Target, a VOC family protein from Rhodobacterales: MTQDTATNRHGDIVWSELHLRDMEAQKAFYSAVAGWTFDSKPLADGSGDYVVAMQDGRPIAGFLDMGTMPHLDGVPTHWLTYIGVEDVDKSVAAVVASGGTLHRPVFDIPDVGRVAVITDAGGAKLALMTQAS

Starting binder, a nanobody (VHH): QVQLVESGGGLVQAGGSLRLSCAASGFNFLFSYMYWYRQAPGKEREWVAAIFGYLGITEYADSVKGRFTISRDNAKNTVYLQMNSLKPEDTAVYYCYVNLRGEYWGQGTQVTVSA

Here is the predicted structure of the unmutated complex.
Amino acid sequence: MTQDTATNRHGDIVWSELHLRDMEAQKAFYSAVAGWTFDSKPLADGSGDYVVAMQDGRPIAGFLDMGTMPHLDGVPTHWLTYIGVEDVDKSVAAVVASGGTLHRPVFDIPDVGRVAVITDAGGAKLALMTQAS
Amino acid sequence: QVQLVESGGGLVQAGGSLRLSCAASGFNFLFSYMYWYRQAPGKEREWVAAIFGYLGITEYADSVKGRFTISRDNAKNTVYLQMNSLKPEDTAVYYCYVNLRGEYWGQGTQVTVSA
Repeated sequence: MTQDTATNRHGDIVWSELHLRDMEAQKAFYSAVAGWTFDSKPLADGSGDYVVAMQDGRPIAGFLDMGTMPHLDGVPTHWLTYIGVEDVDKSVAAVVASGGTLHRPVFDIPDVGRVAVITDAGGAKLALMTQAS
Repeated sequence: QVQLVESGGGLVQAGGSLRLSCAASGFNFLFSYMYWYRQAPGKEREWVAAIFGYLGITEYADSVKGRFTISRDNAKNTVYLQMNSLKPEDTAVYYCYVNLRGEYWGQGTQVTVSA
């Protein structure tokens, strides 16, 4: 019998986030296609809204508007998968050694964790995260 | 496996304050919505407040807006409910709750507000 539950382990997919430019159109799409509902709240720092896609009272994914992020101008709409790792700085060394690319220095999100946004050896963009402890 | 343990309840006079805590374990706290519910004697359990761990997104029942503040500490997997300006009608057992393809409830902590 396994005691393992929803606790995150190294290598798990821990979150998915849609980076988008038309929030209402995308909400309508996923409502029609997947039956998702949405919980939309302003961020405490006034930088805009974060939207959580929900199903049966459970968070499914985040929706993030790139329109408020000038450094992302020109980046097409995409899904960003988060893979949890024990030590993101160590994992980034492995990313580079394995033919991937780190797009910006590893950064911290206060009270959340330490994040690296990368492209894998085949061109897929994703994030690695070490959660705050 | 999934555990929710509330604490911080007690007896307080009207106008007073209490801070409740809910220690959580056994699930992905950061990417979960955590809820406080309450149940007064002879009444149905009612929703009070919610928080999403990742960005601290909060929501409140109308009856507590401006008086109660939900917060969390992601490193400690703990949710808090700061209750200010307490009224006798806030008297209830307060429950921590999470939905993880099933409902999980804590054991509850009693809050009693005397006139």

The site spans strand residues of the target, including Trp15, Tyr50, Val52, Val112 and Met129, with charged Asp39, Lys41 and Arg58 alongside. The binder meets it with all three CDR loops and a stretch of framework. Numbering is sequential along each chain and follows no antibody scheme. All structures and outcomes here are computed predictions, untested by experiment.

## Trial 1

Adding N28L/L30Y/I57D to the starting binder should make binding much weaker. In CDR1, Asn28 hydrogen-bonds to target Asn8, and Leu30 rests against target Val112 and Gln131. In CDR2, Ile57 lies on target Lys41 and Tyr50. The changes remove a hydrogen-bonding group, add bulk and put a charge on a packing surface. The variant cannot be placed reliably, so blame is unassigned.

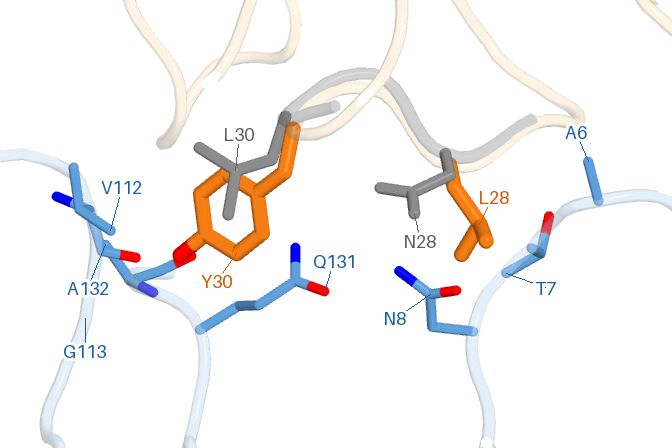
N28L/L30Y overlaid on the earlier pose near target Asn8, Val112 and Gln131, with old side chains gray, new ones orange and target residues blue. The close-ups each come from a single predicted structure, whose polar contacts are dashed; some don't hold up in repeat predictions, and the text doesn't count them.

## Trial 2

As a result of F27W/F31N/I57N, much of the predicted affinity is lost. Binder Phe27 only grazes the target, whereas Phe31 covers target Val14, Trp15 and Met129. A small polar asparagine plausibly replaces neither that ring nor Ile57, though no dependable pose emerges to show it.

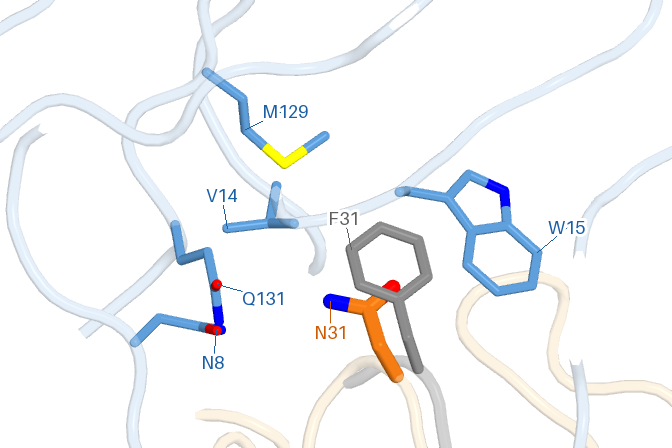
F31N overlaid on the earlier pose near target Val14, Trp15 and Met129.

## Trial 3

F52I makes the binder a far worse partner for the target, by prediction. Phe52 of CDR2 sits against target Trp15, Val52 and Pro59, and with isoleucine there the complex has no settled arrangement. Since isoleucine is also hydrophobic, this patch probably needs the reach and flat face of a ring.

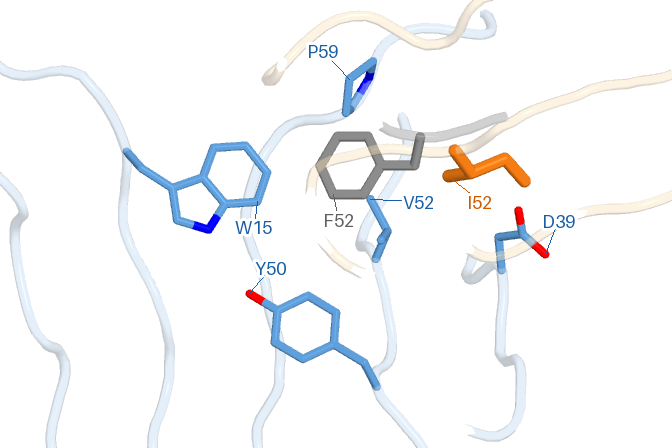
F52I overlaid on the earlier pose near target Trp15, Val52 and Pro59.

## Trial 4

Under the I57F/L100T variant, interaction with the target is predicted to be favoured. Binder Phe57 keeps isoleucine's partners, target Lys41 and Tyr50, and may offer a broader face to the lysine's carbon chain and the tyrosine ring. In CDR3, Leu100 only brushes target Arg58, and Thr100 has no lasting contact. Phe57 is the likelier contributor, but is not tested alone. Both changes enter the incumbent, the best design so far.

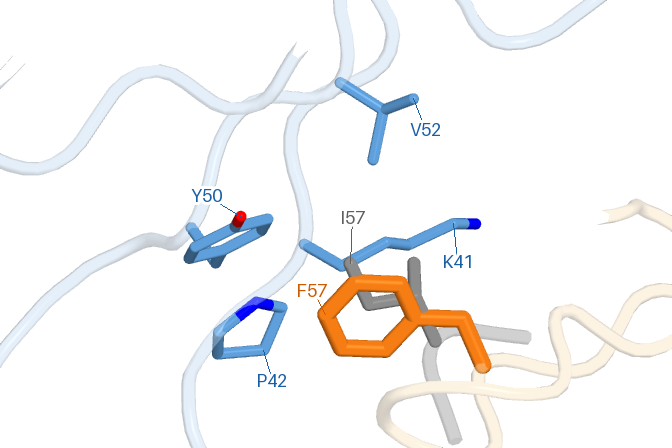
I57F beside target Lys41 and Tyr50.

## Trial 5

Computed affinity after L55G stands far below that of the incumbent. Leu55 of CDR2 leans on target Tyr50, while glycine merely skims target Val112. Farther away, binder Asn28 loses target Asn8, and binder Ala75 loses target Ala132. Removing the side chain and making the loop more flexible may shift the whole binder.

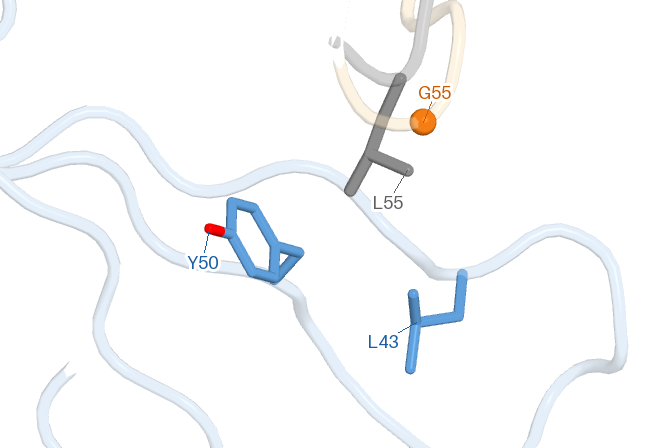
L55G near target Leu43 and Tyr50.

## Trial 6

The binder is altered by Y54F, and its modelled grip stays about as it was. Tyr54 of CDR2 contacts target Tyr50 and Val112. Phenylalanine keeps both and adds target Ile109, so the hydroxyl appears dispensable. The incumbent retains tyrosine.

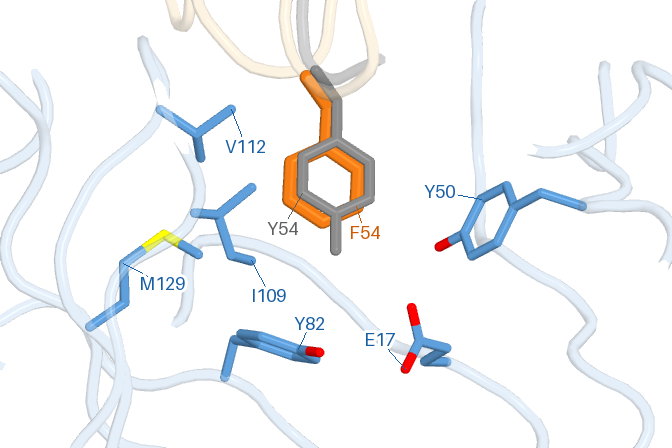
Y54F among target Tyr50, Ile109 and Val112.

## Trial 7

Adding F52M/G53L/L55A should make binding far weaker. The binder loses the ring against target Trp15 and most of the side chain against target Tyr50, while gaining bulk at Gly53, which has no consistent contact. The pose becomes uncertain. Positions 52 and 55 are already sensitive on their own, so this says little about Leu53.

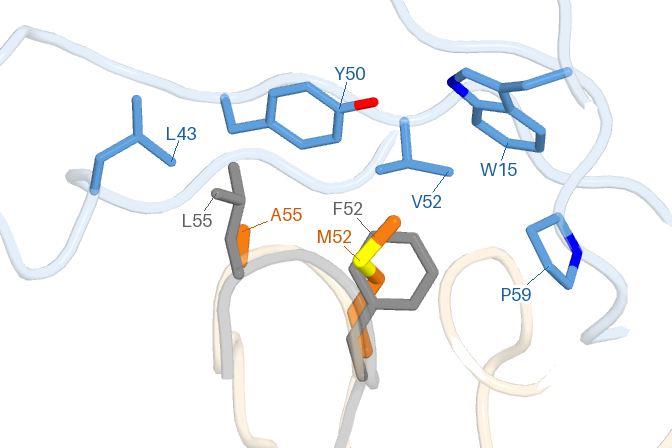
F52M/L55A near target Trp15, Tyr50 and Val52.

## Trial 8

With R101A, predicted affinity is neither gained nor lost. Arg101 of CDR3 makes only glancing contact with target Arg58, as does alanine. Removing a positive charge near another might be expected to help, but the contact seems too marginal to matter. The incumbent stands.

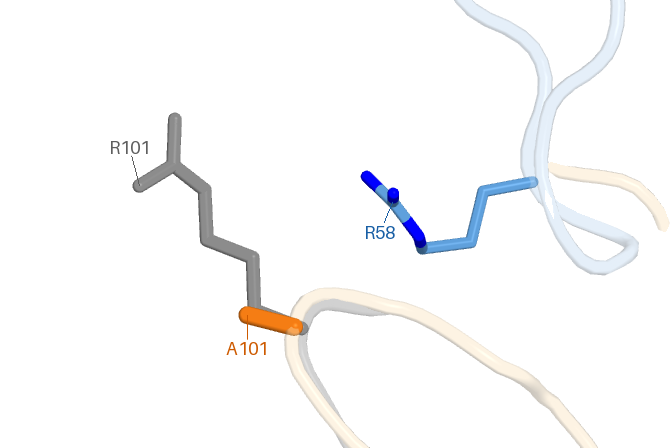
R101A beside target Arg58.

## Trial 9

G26A/S32I/F57H makes the design bind much worse in the prediction. In CDR1, Gly26 sits at the fringe by target Ala6 and Thr7, and Ser32 grazes target Pro59. Isoleucine could crowd that loop, and histidine offers target Lys41 and Tyr50 a smaller, more polar ring. Without a trustworthy pose, these remain possibilities.

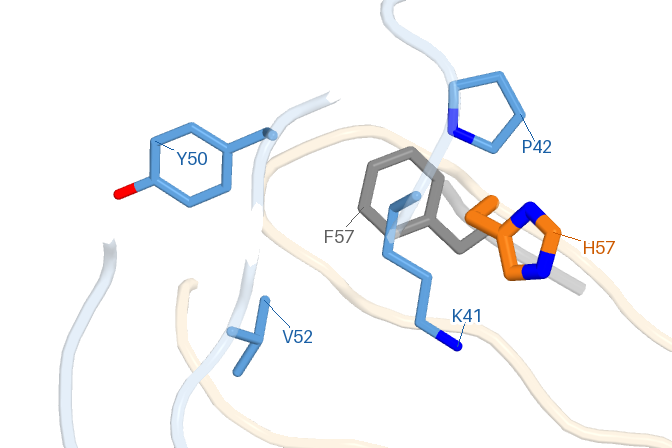
F57H beside target Lys41 and Tyr50.

## Trial 10

Under R101Q, the predicted interaction is essentially unaffected. Neutral glutamine brushes target Arg58 just as arginine and alanine do, again suggesting a tolerant position. The incumbent keeps Arg101.

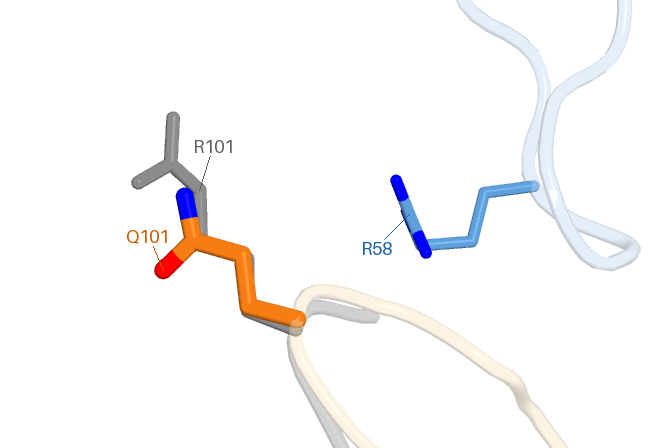
R101Q beside target Arg58.

## Trial 11

Expected affinity after F27L/F52A/L55E falls well below that of the incumbent, with no reliable placement. Binder position 27 is peripheral, but Ala52 would leave target Trp15, Val52 and Pro59 largely uncovered, and Glu55 puts a charge where leucine meets target Tyr50. Both fit the earlier losses at those positions.

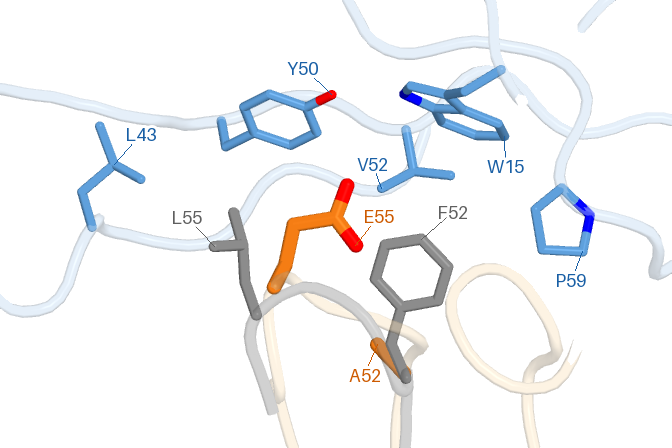
F52A/L55E overlaid on the earlier pose near target Trp15, Tyr50 and Pro59.

## Trial 12

The binder is altered by G53N, and its predicted grip tightens. Neither glycine nor asparagine holds a contact with the target, although framework Asn74 gains a backbone hydrogen bond to target Gln131. Asparagine may steady CDR2 between Phe52 and Tyr54, but its own contacts do not explain the gain. Asn53 joins the incumbent.

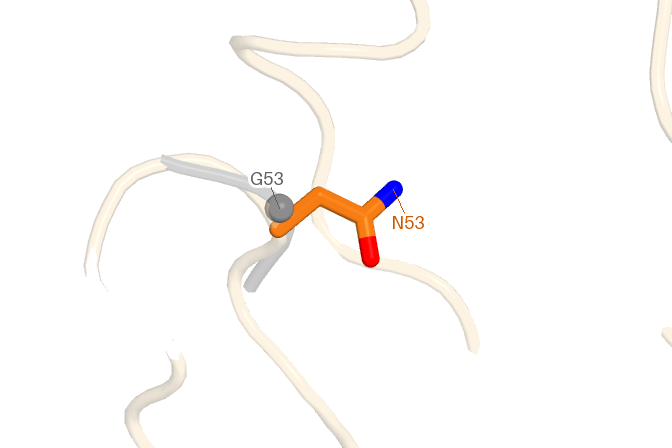
G53N, with no target residue close enough to be drawn.

## Trial 13

Adding G26A/Y33D should weaken binding greatly. Gly26 only skims target Ala6, whereas Tyr33 of CDR1 hydrogen-bonds to target Asp39 and lies against target Met54 and Pro59. Aspartate gives up the ring and would bring negative charge toward Asp39. That makes it the likelier cause, though the changes come together and yield no credible pose.

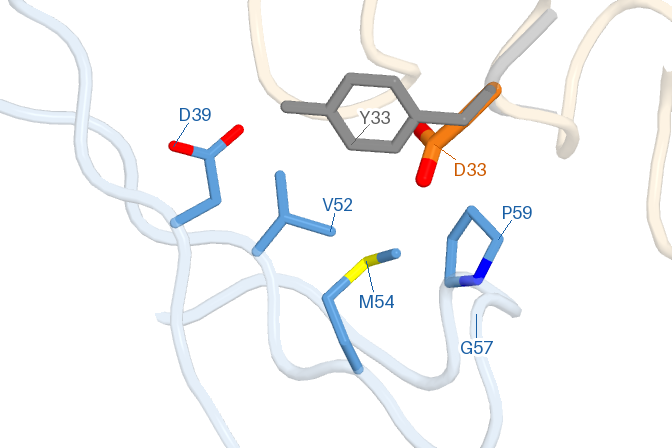
Y33D overlaid on the earlier pose near target Asp39, Met54 and Pro59.

## Trial 14

As a result of L30A/F57W/T58E, predicted affinity drops sharply. Binder Ala30 loses target Val112 and scarcely reaches Gln131. Binder Trp57 keeps target Lys41 and Tyr50 and spreads onto Asp39, Ser40 and Val52. Beside it, Glu58 loses threonine's faint contact with Lys41, and binder Glu59 no longer rests on that lysine. The wider footprint does not rescue the variant, and may itself displace neighbours.

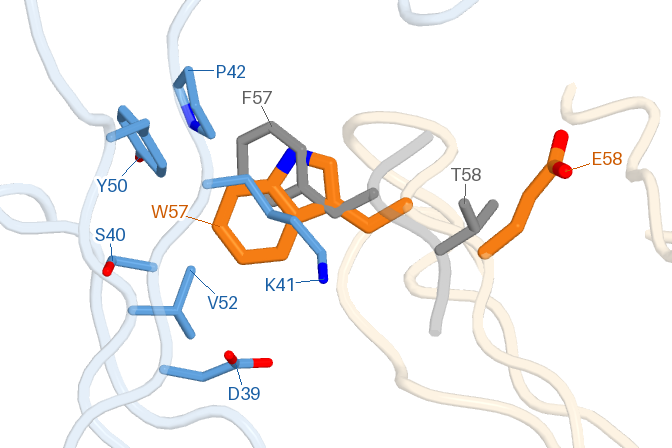
F57W/T58E near target Asp39, Lys41, Tyr50 and Val52.

## Trial 15

G26A/Y54F/T100L makes the design bind better, as modelled. Binder Ala26 forms a backbone hydrogen bond to target Thr7, where glycine only grazed Ala6. Phe54 keeps target Tyr50 and Val112. The restored Leu100 trades threonine's faint contact with target Arg58 for packing against target Asp4, and binder Arg101 settles onto Arg58.

Y54F was neutral alone in trial 6, so the new contacts near the target's N-terminus may matter more, though neither is isolated. G26A is evidently tolerated here, which points toward its companions in trials 9 and 13. All three changes enter the incumbent.

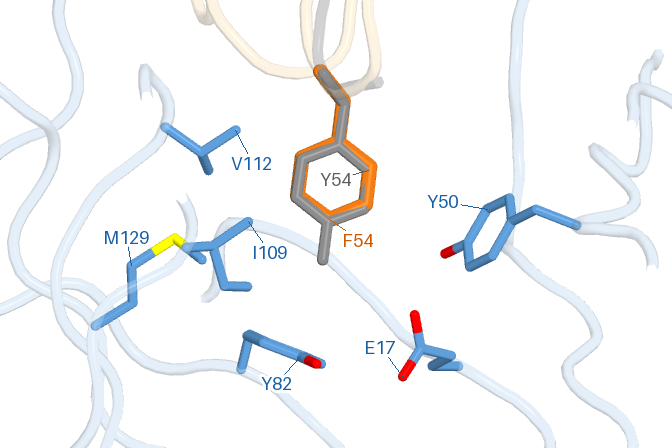
Y54F beside target Tyr50 and Val112.

## Trial 16

Under F54I/F57D, the predicted interaction is strongly disfavoured. Binder Ile54 keeps target Val112 and Asp57 forms a salt bridge with target Lys41, but both lose target Tyr50. Binder Phe52 also leaves target Trp15, and binder Glu59 stops packing on Lys41. New contacts from binder Tyr33 to Lys41 and binder Leu30 to target Met129 do not compensate. An exposed salt bridge seems a poor trade for two rings around Tyr50.

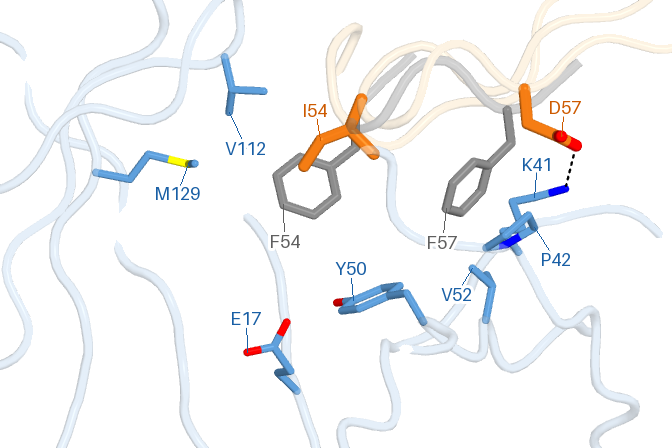
F54I/F57D near target Lys41, Tyr50 and Val112.

## The resulting design

The overall best is the trial 15 design: QVQLVESGGGLVQAGGSLRLSCAASAFNFLFSYMYWYRQAPGKEREWVAAIFNFLGFTEYADSVKGRFTISRDNAKNTVYLQMNSLKPEDTAVYYCYVNLRGEYWGQGTQVTVSA

It differs from the start by G26A/G53N/Y54F/I57F. It is predicted to bind far better, and its interface is modelled with confidence.

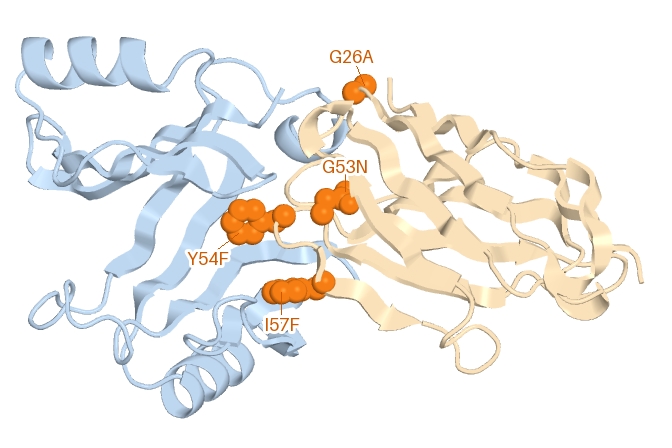
The whole final complex, with the target pale blue, the binder pale orange and side chains that differ from the start as orange spheres.

## What the target wants

The predictions favour a broad aromatic and hydrophobic face built from CDR1 and CDR2. The clearest needs are binder Phe52 against target Trp15, Val52 and Pro59, and binder Leu55 against target Tyr50. Tyr50 is also flanked by a ring at binder position 54, tyrosine or phenylalanine, and by binder Phe57, which covers target Lys41 too. Evidence for keeping binder Leu30, Phe31 and Tyr33 comes only from combined changes, but each covers nonpolar target surface, and Tyr33 also bonds to target Asp39.

Polar contacts complete the modelled interface: binder Ala26 with target Thr7, binder Asn28 with target Asn8, binder Glu59 with target Lys41, and framework Asn74 and Asn77 with target Gln131. Asparagine is favoured over glycine at binder position 53, apparently indirectly, while position 101 accepts arginine, alanine or glutamine.

The predictions argue against shrinking the central hydrophobic side chains or replacing them with polar or charged ones, even where that creates a salt bridge or other new contacts.